# Side-chain changes at a modelled antibody interface with MLP328

The target was MLP-like protein 328 (MLP328) of Arabidopsis thaliana: MATSGTYVTEVPLKGSAEKHYKRWRSENHLFPDAIGHHIQGVTIHDGEWDSHGAIKIWNYTCDGKPEVFKERREIDDENMAVTFRGLEGHVMEQLKVYDVIFQFIQKSPDDIICKITMIWEKQNDDMPEPSNYMKFVKSLAADMDDHVLKA

The starting binder was an antibody Fv: VH: EVQLVQSGAEVKKPGSSVKVSCKASGGTFSSYAIGWVRQAPGQGLEWMGGIIPIFGTADYAQKFQGRVTITADESTTTAYMELSGLTSDDTAVYYCAREGDYWYAMDVWGQGTTVTVSS VL: EIVLTQSPDFQSVTPKEKVTITCRASQSIGSSLHWYQQKPDQPPKLLIKYASQSFSGVPSRFSGSGSGTDFTLTINGLEAEDAGTYYCHQSSSLPYTFGPGTKVDIK

Predicted structure:
Amino acid sequence: MATSGTYVTEVPLKGSAEKHYKRWRSENHLFPDAIGHHIQGVTIHDGEWDSHGAIKIWNYTCDGKPEVFKERREIDDENMAVTFRGLEGHVMEQLKVYDVIFQFIQKSPDDIICKITMIWEKQNDDMPEPSNYMKFVKSLAADMDDHVLKA
Amino acid sequence: EVQLVQSGAEVKKPGSSVKVSCKASGGTFSSYAIGWVRQAPGQGLEWMGGIIPIFGTADYAQKFQGRVTITADESTTTAYMELSGLTSDDTAVYYCAREGDYWYAMDVWGQGTTVTVSS
Amino acid sequence: EIVLTQSPDFQSVTPKEKVTITCRASQSIGSSLHWYQQKPDQPPKLLIKYASQSFSGVPSRFSGSGSGTDFTLTINGLEAEDAGTYYCHQSSSLPYTFGPGTKVDIK
Repeated sequence: MATSGTYVTEVPLKGSAEKHYKRWRSENHLFPDAIGHHIQGVTIHDGEWDSHGAIKIWNYTCDGKPEVFKERREIDDENMAVTFRGLEGHVMEQLKVYDVIFQFIQKSPDDIICKITMIWEKQNDDMPEPSNYMKFVKSLAADMDDHVLKA
Repeated sequence: EVQLVQSGAEVKKPGSSVKVSCKASGGTFSSYAIGWVRQAPGQGLEWMGGIIPIFGTADYAQKFQGRVTITADESTTTAYMELSGLTSDDTAVYYCAREGDYWYAMDVWGQGTTVTVSS
Repeated sequence: EIVLTQSPDFQSVTPKEKVTITCRASQSIGSSLHWYQQKPDQPPKLLIKYASQSFSGVPSRFSGSGSGTDFTLTINGLEAEDAGTYYCHQSSSLPYTFGPGTKVDIK
């Protein structure tokens, strides 16, 4: 059983990489309206909605259980990538490292890929690998797709 | 059904401290914030700070930074607010409220604890 | 920190009439604005969450609208039991803040 690792996946999306990136980079306050059965709330702890280094608190439901998560984000506009670095929360009881990178890549005029990279390390050998959290973040990207097209 | 029950009214001397408890029942304690809101006589609502129990650390409004300590005990599902260096300006009703299962709206409120600081 | 202002400070209204209360945020808060009713000697009661979503058990005469910086609470057909003070509250960024309140009386 691996104690640390990296998961990588790609989620095909439609439309503009810039609009999808903007949603994840700067517009997290729209998530509860768009995908409220996954994300029930997002609050700025430090910084602004669009700030590099901002700290945000997320309320979400994963596998039918309500959870809370505090992250610090890093913005890479050149690559249209945002990194959420785990600080505190239910996931951090399982993992001592939990960093999730969302990168939006334009493949054609109407087709994009959201590349999701999850860097993780378990709190201890008894903890499960975070495959449930990878499945969860994939579903967030997939379900947000329709709501970015409407905006 | 979630309920918040607070400790009873207190009369305090200037310079002392008060610690108010907020016992939660009928819900999931660890995942949601407990906020503290006070209301001086004839005045509006003032957010003092809050805690999400699983984080173990609290956040405070600037006005109260350094004077207020908010904690939570998951084993007893009880949150606490301690305010030090009391003056007559701290005479108020102190509420705890759960920032609900969804969207941080304060959906459940305690009954309030009257703190009177006599000069 | 985000400042909320409310208008008007006070409103005296004939029963069955429409009440409109506004809340303005000092910066965009999306839809992370909530409305509470407080009657004398009682804790506040949640009415509207996330700008426009009615909380469970709240009469249909209460509705909310707005996003960004400008928000409105509407009481469509005021009843005597609606007298009290109404507060807006933002959860967009810490520290959370309340508006100063709007007192509504029956004329």

The site comprised target strands around Gln40 to His45, Ile57 to Asn59 and Pro66 to Lys70, bordered by loops and helices. Light CDR-L3 paired with the backbone of target Ile44, heavy CDR-H2 covered target Ile57 and Val68, and heavy CDR-H3 lay against target Gln40.

Below, binder residues are marked heavy or light and numbered sequentially along each chain; unmarked residues belong to the target. All structures were computed, so every effect on binding is a prediction rather than a measurement.

## 1. Heavy Ala105Gly + light Ser93Arg

Set against the starting design, this mutant was predicted to be a stronger binder. Light Arg93 kept the serine's packing against Ile44, adding a salt bridge to Glu48 and a hydrogen bond to the Gly47 backbone. Heavy 105 made no steady contact, so the arginine was the likelier contributor. The mutant became the incumbent, the best design so far and the basis for further changes.

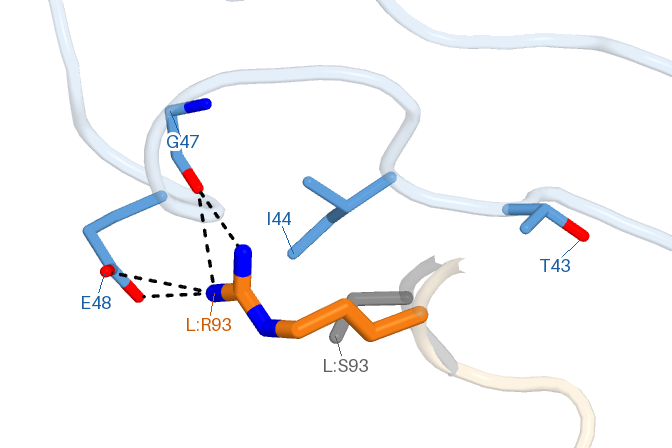
Light Ser93Arg, with the old side chain gray, the new one orange, and target Thr43, Ile44, Gly47 and Glu48 blue. The close-ups each come from a single predicted structure, whose polar contacts are dashed; the text goes by what most predictions agree on, which may be fewer bonds.

## 2. Light Ser91Tyr + light Arg93Ser

The computed verdict on this pair was that it probably destabilized binding, and the incumbent stayed. The reversion surrendered the bonds to Gly47 and Glu48, while light Tyr91 lost a backbone hydrogen bond to Thr43. Either loss could have mattered.

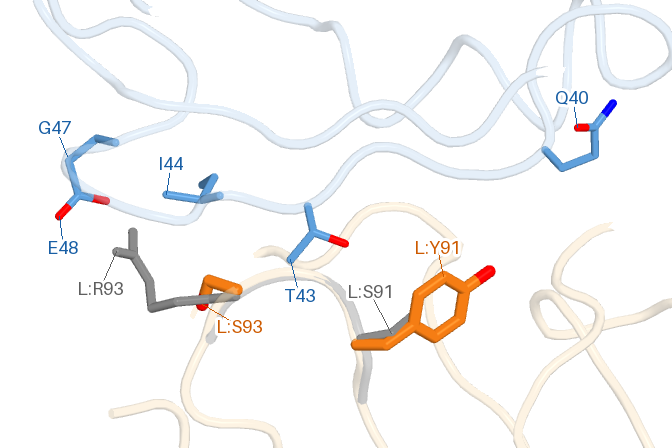
Light Ser91Tyr + light Arg93Ser beside target Thr43, Ile44 and Glu48.

## 3. Heavy Glu99Gln + light Arg93Ser

Predicted binding strength was probably lower than the incumbent's, and the mutant was dropped. Neither residue at heavy 99 steadily touched the target, whereas light Ser93 again lacked the arginine's reach to Gly47 and Glu48.

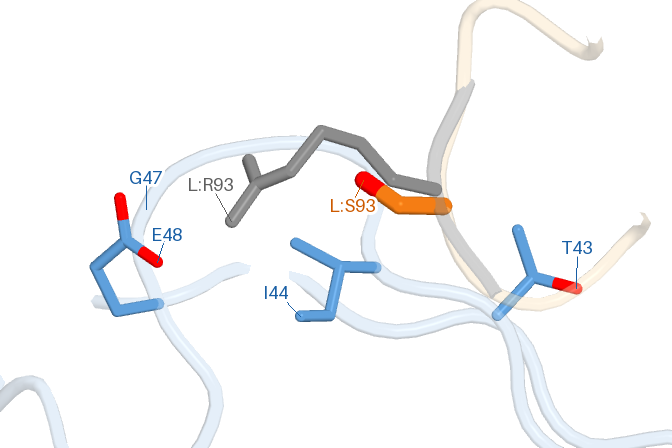
Light Arg93Ser near target Ile44, Gly47 and Glu48.

## 4. Heavy Asp101Tyr + light Arg93Ser

Carrying these changes, the binder formed a weaker modelled interaction and was set aside. Heavy Tyr101 packed against Pro66, which the aspartate had only grazed, but the Glu48 salt bridge was absent. The reversion shared by these setbacks suggested that light Arg93 mattered.

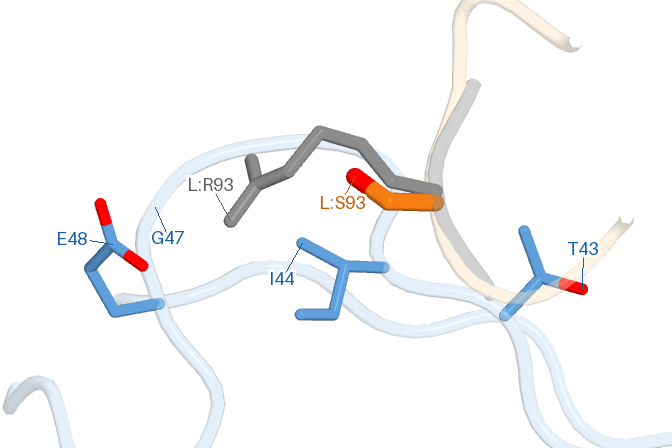
Light Arg93Ser with target Thr43, Ile44, Gly47 and Glu48.

## 5. Heavy Ser30Arg + heavy Gly50Trp + heavy Glu99Tyr + heavy Trp103Phe + light Ser32Tyr

This mutant was a stronger predicted binder and became the incumbent. Heavy Arg30 gained a salt bridge to Glu93, and heavy 103 moved from Gly36 onto Ile57, Trp58 and Asn59. Light Tyr32 hydrogen-bonded to the backbones of His29 and Val42, which the serine had not reached. Heavy Trp50 only brushed Ile57, and heavy Tyr99 made no steady contact. No single change could be credited.

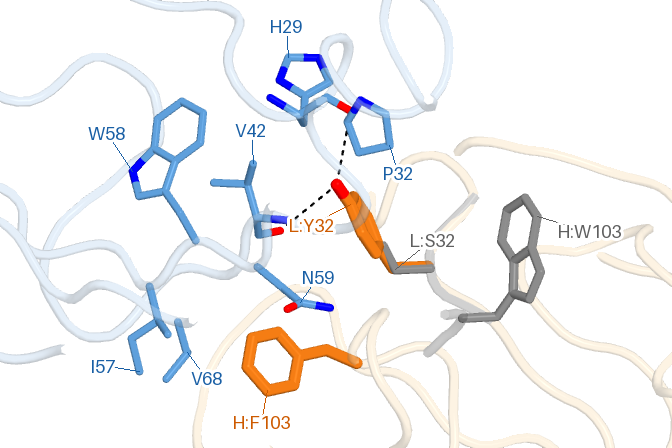
Heavy Trp103Phe + light Ser32Tyr near target His29, Val42 and Ile57 to Asn59, with the old binder laid onto the new pose.

## 6. Heavy Tyr99Phe + heavy Phe103Trp

These changes were computed to be neutral for binding and were not kept. The larger ring of heavy Trp103 extended its packing to Gly41, Val42 and Thr43, but heavy Tyr104 stopped packing against Gln40, perhaps offsetting the gain. Heavy 99 remained out of contact.

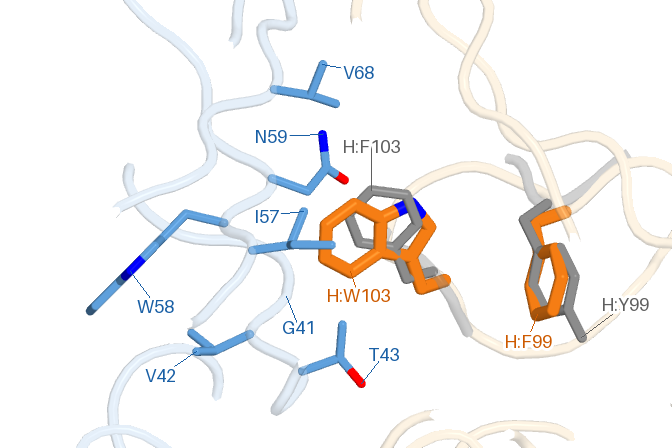
Heavy Tyr99Phe + heavy Phe103Trp with target Gly41 to Thr43 and Ile57 to Asn59.

## 7. Heavy Gly35Ser + heavy Phe103Trp

Modelled binding strength seemed level with that of the incumbent, which stayed. Heavy Trp103 added Gly41 and Thr43, while heavy 35 remained off the target. Heavy Tyr104 again lost its Gln40 packing, and light Tyr50 its hydrogen bond to Asp33.

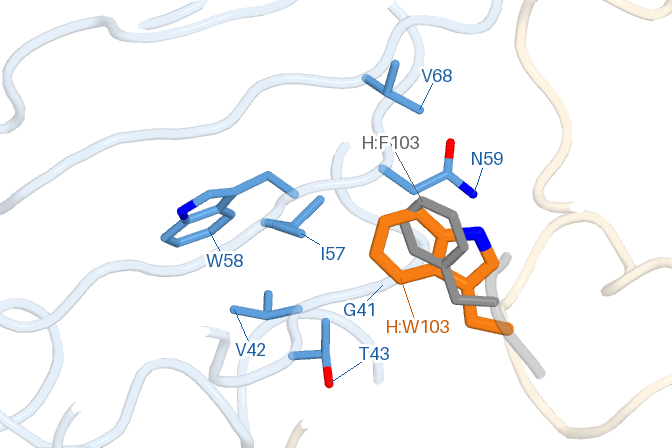
Heavy Phe103Trp among target Gly41, Thr43, Ile57 and Asn59.

## 8. Heavy Phe55Lys + heavy Tyr104Val + light Tyr50Arg

With these changes the predicted interaction was weaker, and the mutant was discarded. Heavy Phe55 had covered Ile57, Val68 to Lys70, Glu88 and Gly89; lysine merely grazed Glu88, suggesting that this partly apolar patch suited a ring better than a charge. Heavy Val104 also lost the hydrogen bond to the Gln40 backbone. A salt bridge from light Arg50 to Asp33 evidently did not compensate.

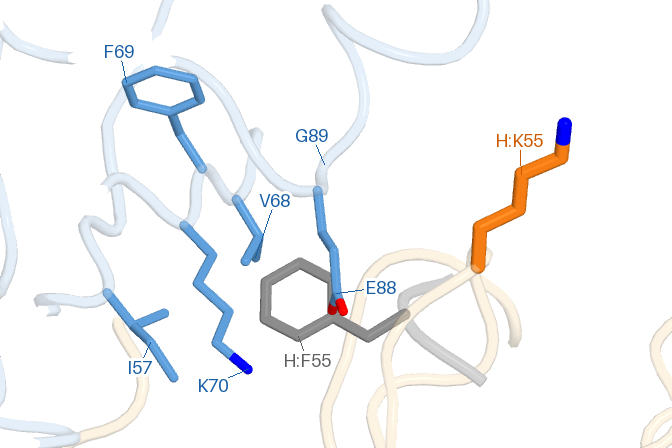
Heavy Phe55Lys over target Ile57, Val68, Lys70 and Glu88.

## 9. Heavy Asp101Ser + heavy Phe103Trp + light Ser31Arg

Against the incumbent, this mutant was a stronger predicted binder and replaced it. Heavy Trp103 spread onto Gly41 to Thr43 and Val68, although that change had brought no gain in earlier combinations. Heavy Ser101 remained marginal, and light Arg31 only approached Asp33. A more positive charge may have helped near acidic residues, but the contacts left the gain unexplained.

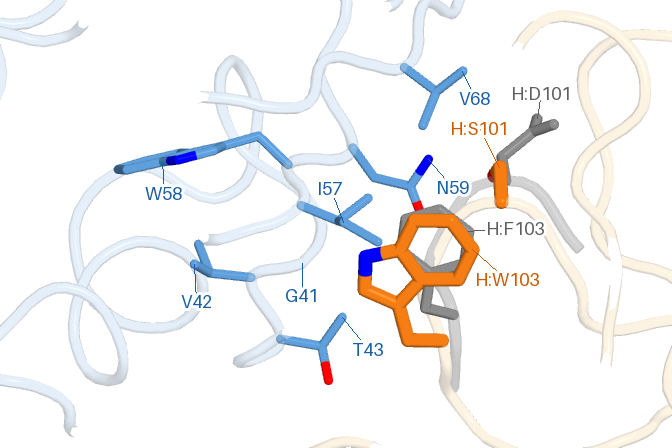
Heavy Asp101Ser + heavy Phe103Trp with target Gly41 to Thr43, Asn59 and Val68.

## 10. Heavy Trp103Arg

The computed effect of this single change was neutral, so the tryptophan stayed. Arginine gave up broad strand packing for a salt bridge to Asp33, packing against Pro32 and hydrogen bonds to the Pro32 and Gln40 backbones. The polar and aromatic arrangements appeared to be of similar value.

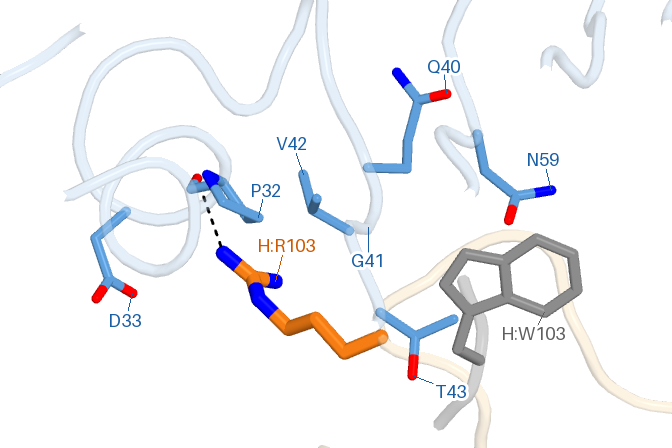
Heavy Trp103Arg near target Pro32, Asp33 and Gln40 to Thr43.

## 11. Heavy Tyr102Thr + light Leu94Gln

Predicted binding strength was far lower than the incumbent's, and the pair was rejected. Light Gln94 lost the leucine's backbone pairing with Ile44 and its packing against His45, plausibly loosening the hold of CDR-L3 on that strand. Heavy 102 also shifted its packing from Gln40 to Asn59, so the cause was not isolated.

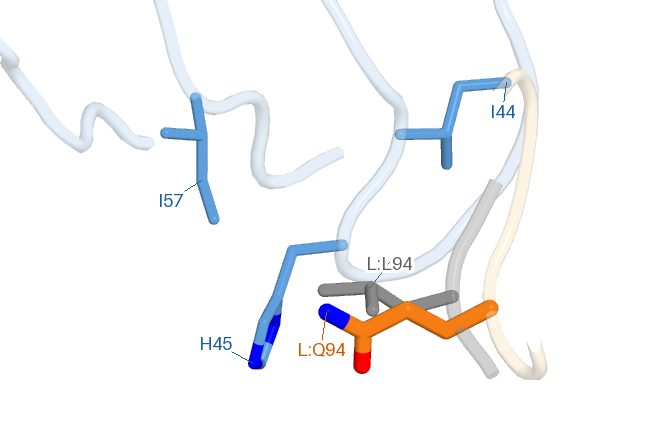
Light Leu94Gln beside target Ile44, His45 and Ile57.

## 12. Light Gly30Tyr

Carrying this change, the binder matched the incumbent's modelled interaction and did not replace it. The tyrosine lay against His29 and Trp49, where glycine had made no steady contact. The contacts did not explain why this added packing brought no benefit.

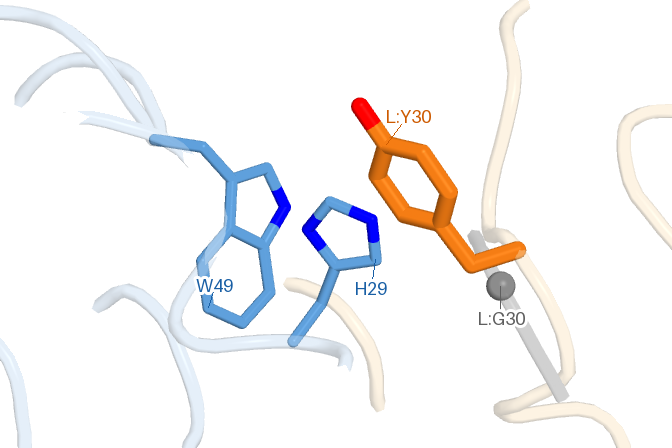
Light Gly30Tyr with target His29 and Trp49.

## 13. Heavy Ser101Asp + heavy Tyr102Thr + heavy Tyr104Trp

This mutant was predicted to bind more strongly and became the incumbent. Heavy Asp101 gained a hydrogen bond from its backbone to Asn59, heavy Thr102 retained packing against Gln40, and the larger heavy Trp104 settled onto Pro32. Tolerance of the threonine here pointed to light Leu94Gln as the likelier liability in mutant 11.

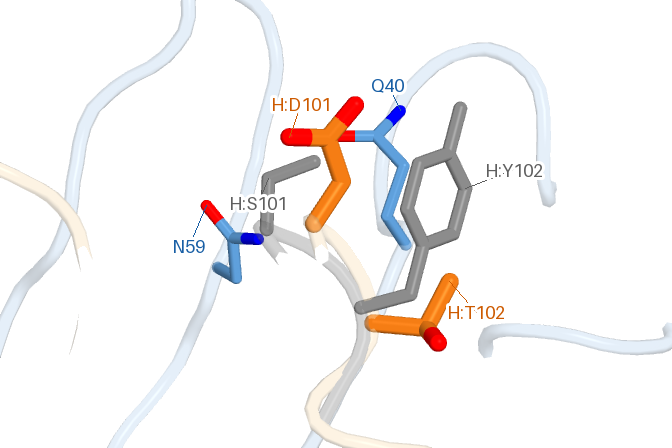
Heavy Ser101Asp + heavy Tyr102Thr near target Gln40 and Asn59.

## 14. Heavy Ser31Thr + heavy Asp101Tyr + light Tyr32Asn + light Ser91His + light Ser92Phe

The predicted net effect on binding was neutral, and the incumbent stood. Heavy Tyr101 packed widely, including against Tyr60, Pro66 and Glu67; heavy Thr31 added packing against His90, and light Phe92 against His29 and Trp49. Light His91 kept its backbone bond to Thr43. Possibly cancelling these gains, light Asn32 lost the His29 hydrogen bond, and heavy Trp103 stopped packing against Thr43, Ile57 and Trp58.

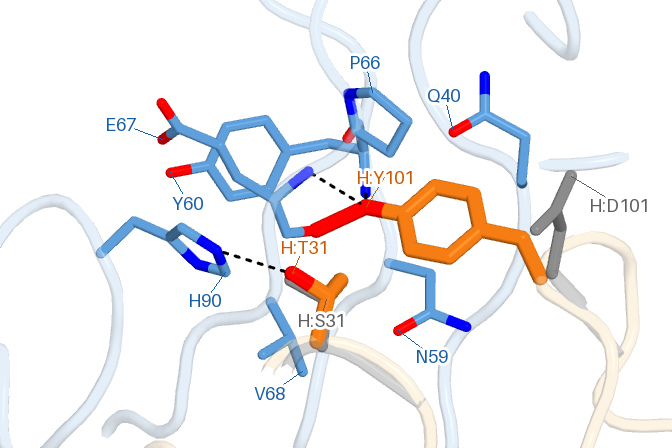
Heavy Ser31Thr + heavy Asp101Tyr with target Asn59, Tyr60, Pro66, Glu67 and His90.

## 15. Heavy Gly27Tyr + heavy Ser31Thr + heavy Arg98Lys + heavy Trp103Arg + light Gly30Tyr

Computed binding strength seemed slightly higher, making this the incumbent. Heavy Thr31 kept the His90 hydrogen bond and, with its extra methyl group, packed against Pro66 and His90. Heavy Arg103 traded strand packing for Pro32 and Asp33, and light Tyr30 met His29 and Trp49, though each had been neutral alone. Heavy 27 and 98 made no steady contact. The source of the small gain remained unresolved.

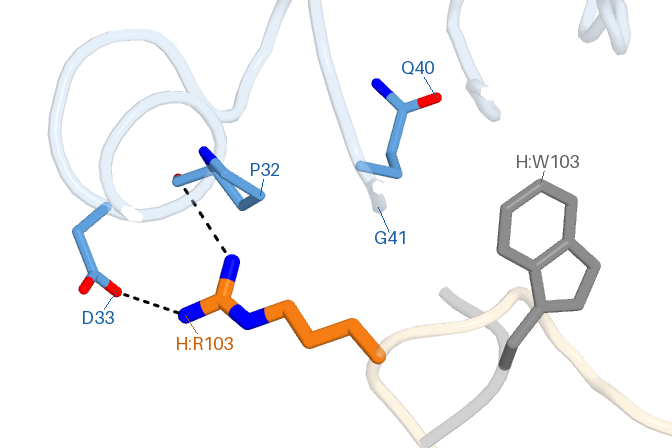
Heavy Trp103Arg near target Pro32, Asp33 and Gln40, with the old binder laid onto the new pose.

## 16. Heavy Thr28Glu + heavy Asp101Pro

With this pair the predicted interaction matched the incumbent's, and neither change was kept. Heavy Glu28 only skimmed Lys65 and His90, and heavy Pro101 stayed as marginal as the aspartate had become. Heavy Arg103 lost its Pro32 contacts without evident net cost.

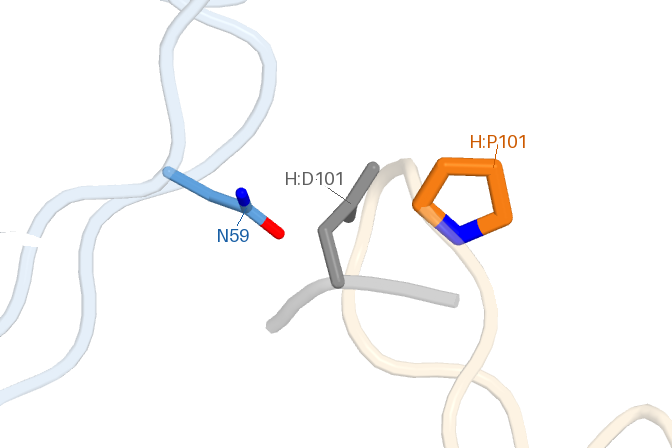
Heavy Asp101Pro beside target Asn59, with the old binder laid onto the new pose.

## 17. Heavy Asp59Tyr + light Leu94Phe

Set against the incumbent, this mutant was a weaker predicted binder and was dropped. Heavy Tyr59 replaced a hydrogen bond to His45 with packing, while light Phe94 retained the leucine's contacts and reached Ile57. The lost hydrogen bond, or crowding of both rings around His45, may have been responsible.

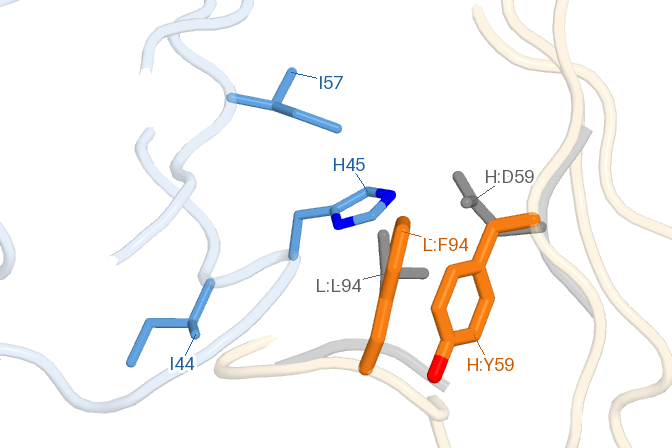
Heavy Asp59Tyr + light Leu94Phe around target Ile44, His45 and Ile57.

## 18. Light Tyr50Asn

This change was computed to be neutral for binding and was not adopted. The shorter asparagine lost both the hydrogen bond and the packing with Asp33. The tyrosine was perhaps dispensable because heavy Arg103 and light Arg31 already engaged that carboxylate.

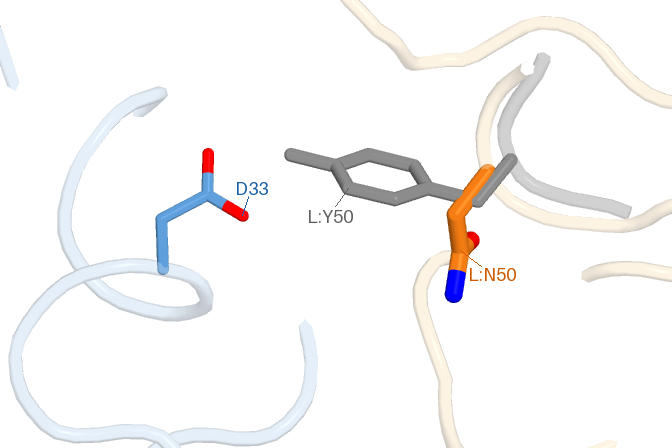
Light Tyr50Asn beside target Asp33.

## The final design and the target's preferences

Mutant 15 was the best overall. It built on mutants 1, 5, 9 and 13 and was predicted to bind far more strongly than the starting design.

Its sequence was: VH: EVQLVQSGAEVKKPGSSVKVSCKASGYTFRTYAIGWVRQAPGQGLEWMGWIIPIFGTADYAQKFQGRVTITADESTTTAYMELSGLTSDDTAVYYCAKYGDTRWGMDVWGQGTTVTVSS VL: EIVLTQSPDFQSVTPKEKVTITCRASQSIYRYLHWYQQKPDQPPKLLIKYASQSFSGVPSRFSGSGSGTDFTLTINGLEAEDAGTYYCHQSSRLPYTFGPGTKVDIK

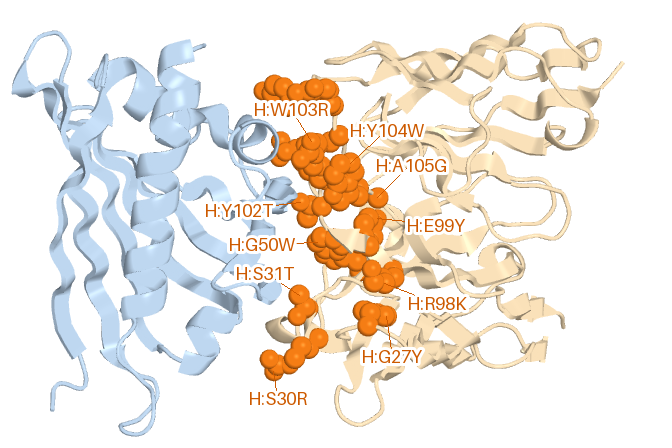
The final complex, with the target pale blue, the binder pale orange and side chains differing from the start as orange spheres.

The predictions favored preserving the backbone pairing of light 91, 92 and 94 with Thr43 and Ile44, a leucine at light 94, and a hydrogen-bonding aspartate at heavy 59 beside His45. They also favored keeping aromatic heavy Phe55 over Ile57 and Val68. Around this core, improved designs placed arginines opposite acidic residues: light 93 at Glu48, the best-supported case, heavy 30 at Glu93, and light 31 and heavy 103 at Asp33. Light Tyr32 and heavy Trp104 also arrived with predicted gains, though only in combinations.

Heavy 103 accepted either an aromatic residue or arginine, and light 50 tolerated a shorter side chain. The predictions argued against shortening light Arg93, placing polar residues at light 94 or heavy 55, and introducing rings at heavy 59 and light 94 together, although these inferences came from combined changes. Added packing alone did not reliably improve predicted binding.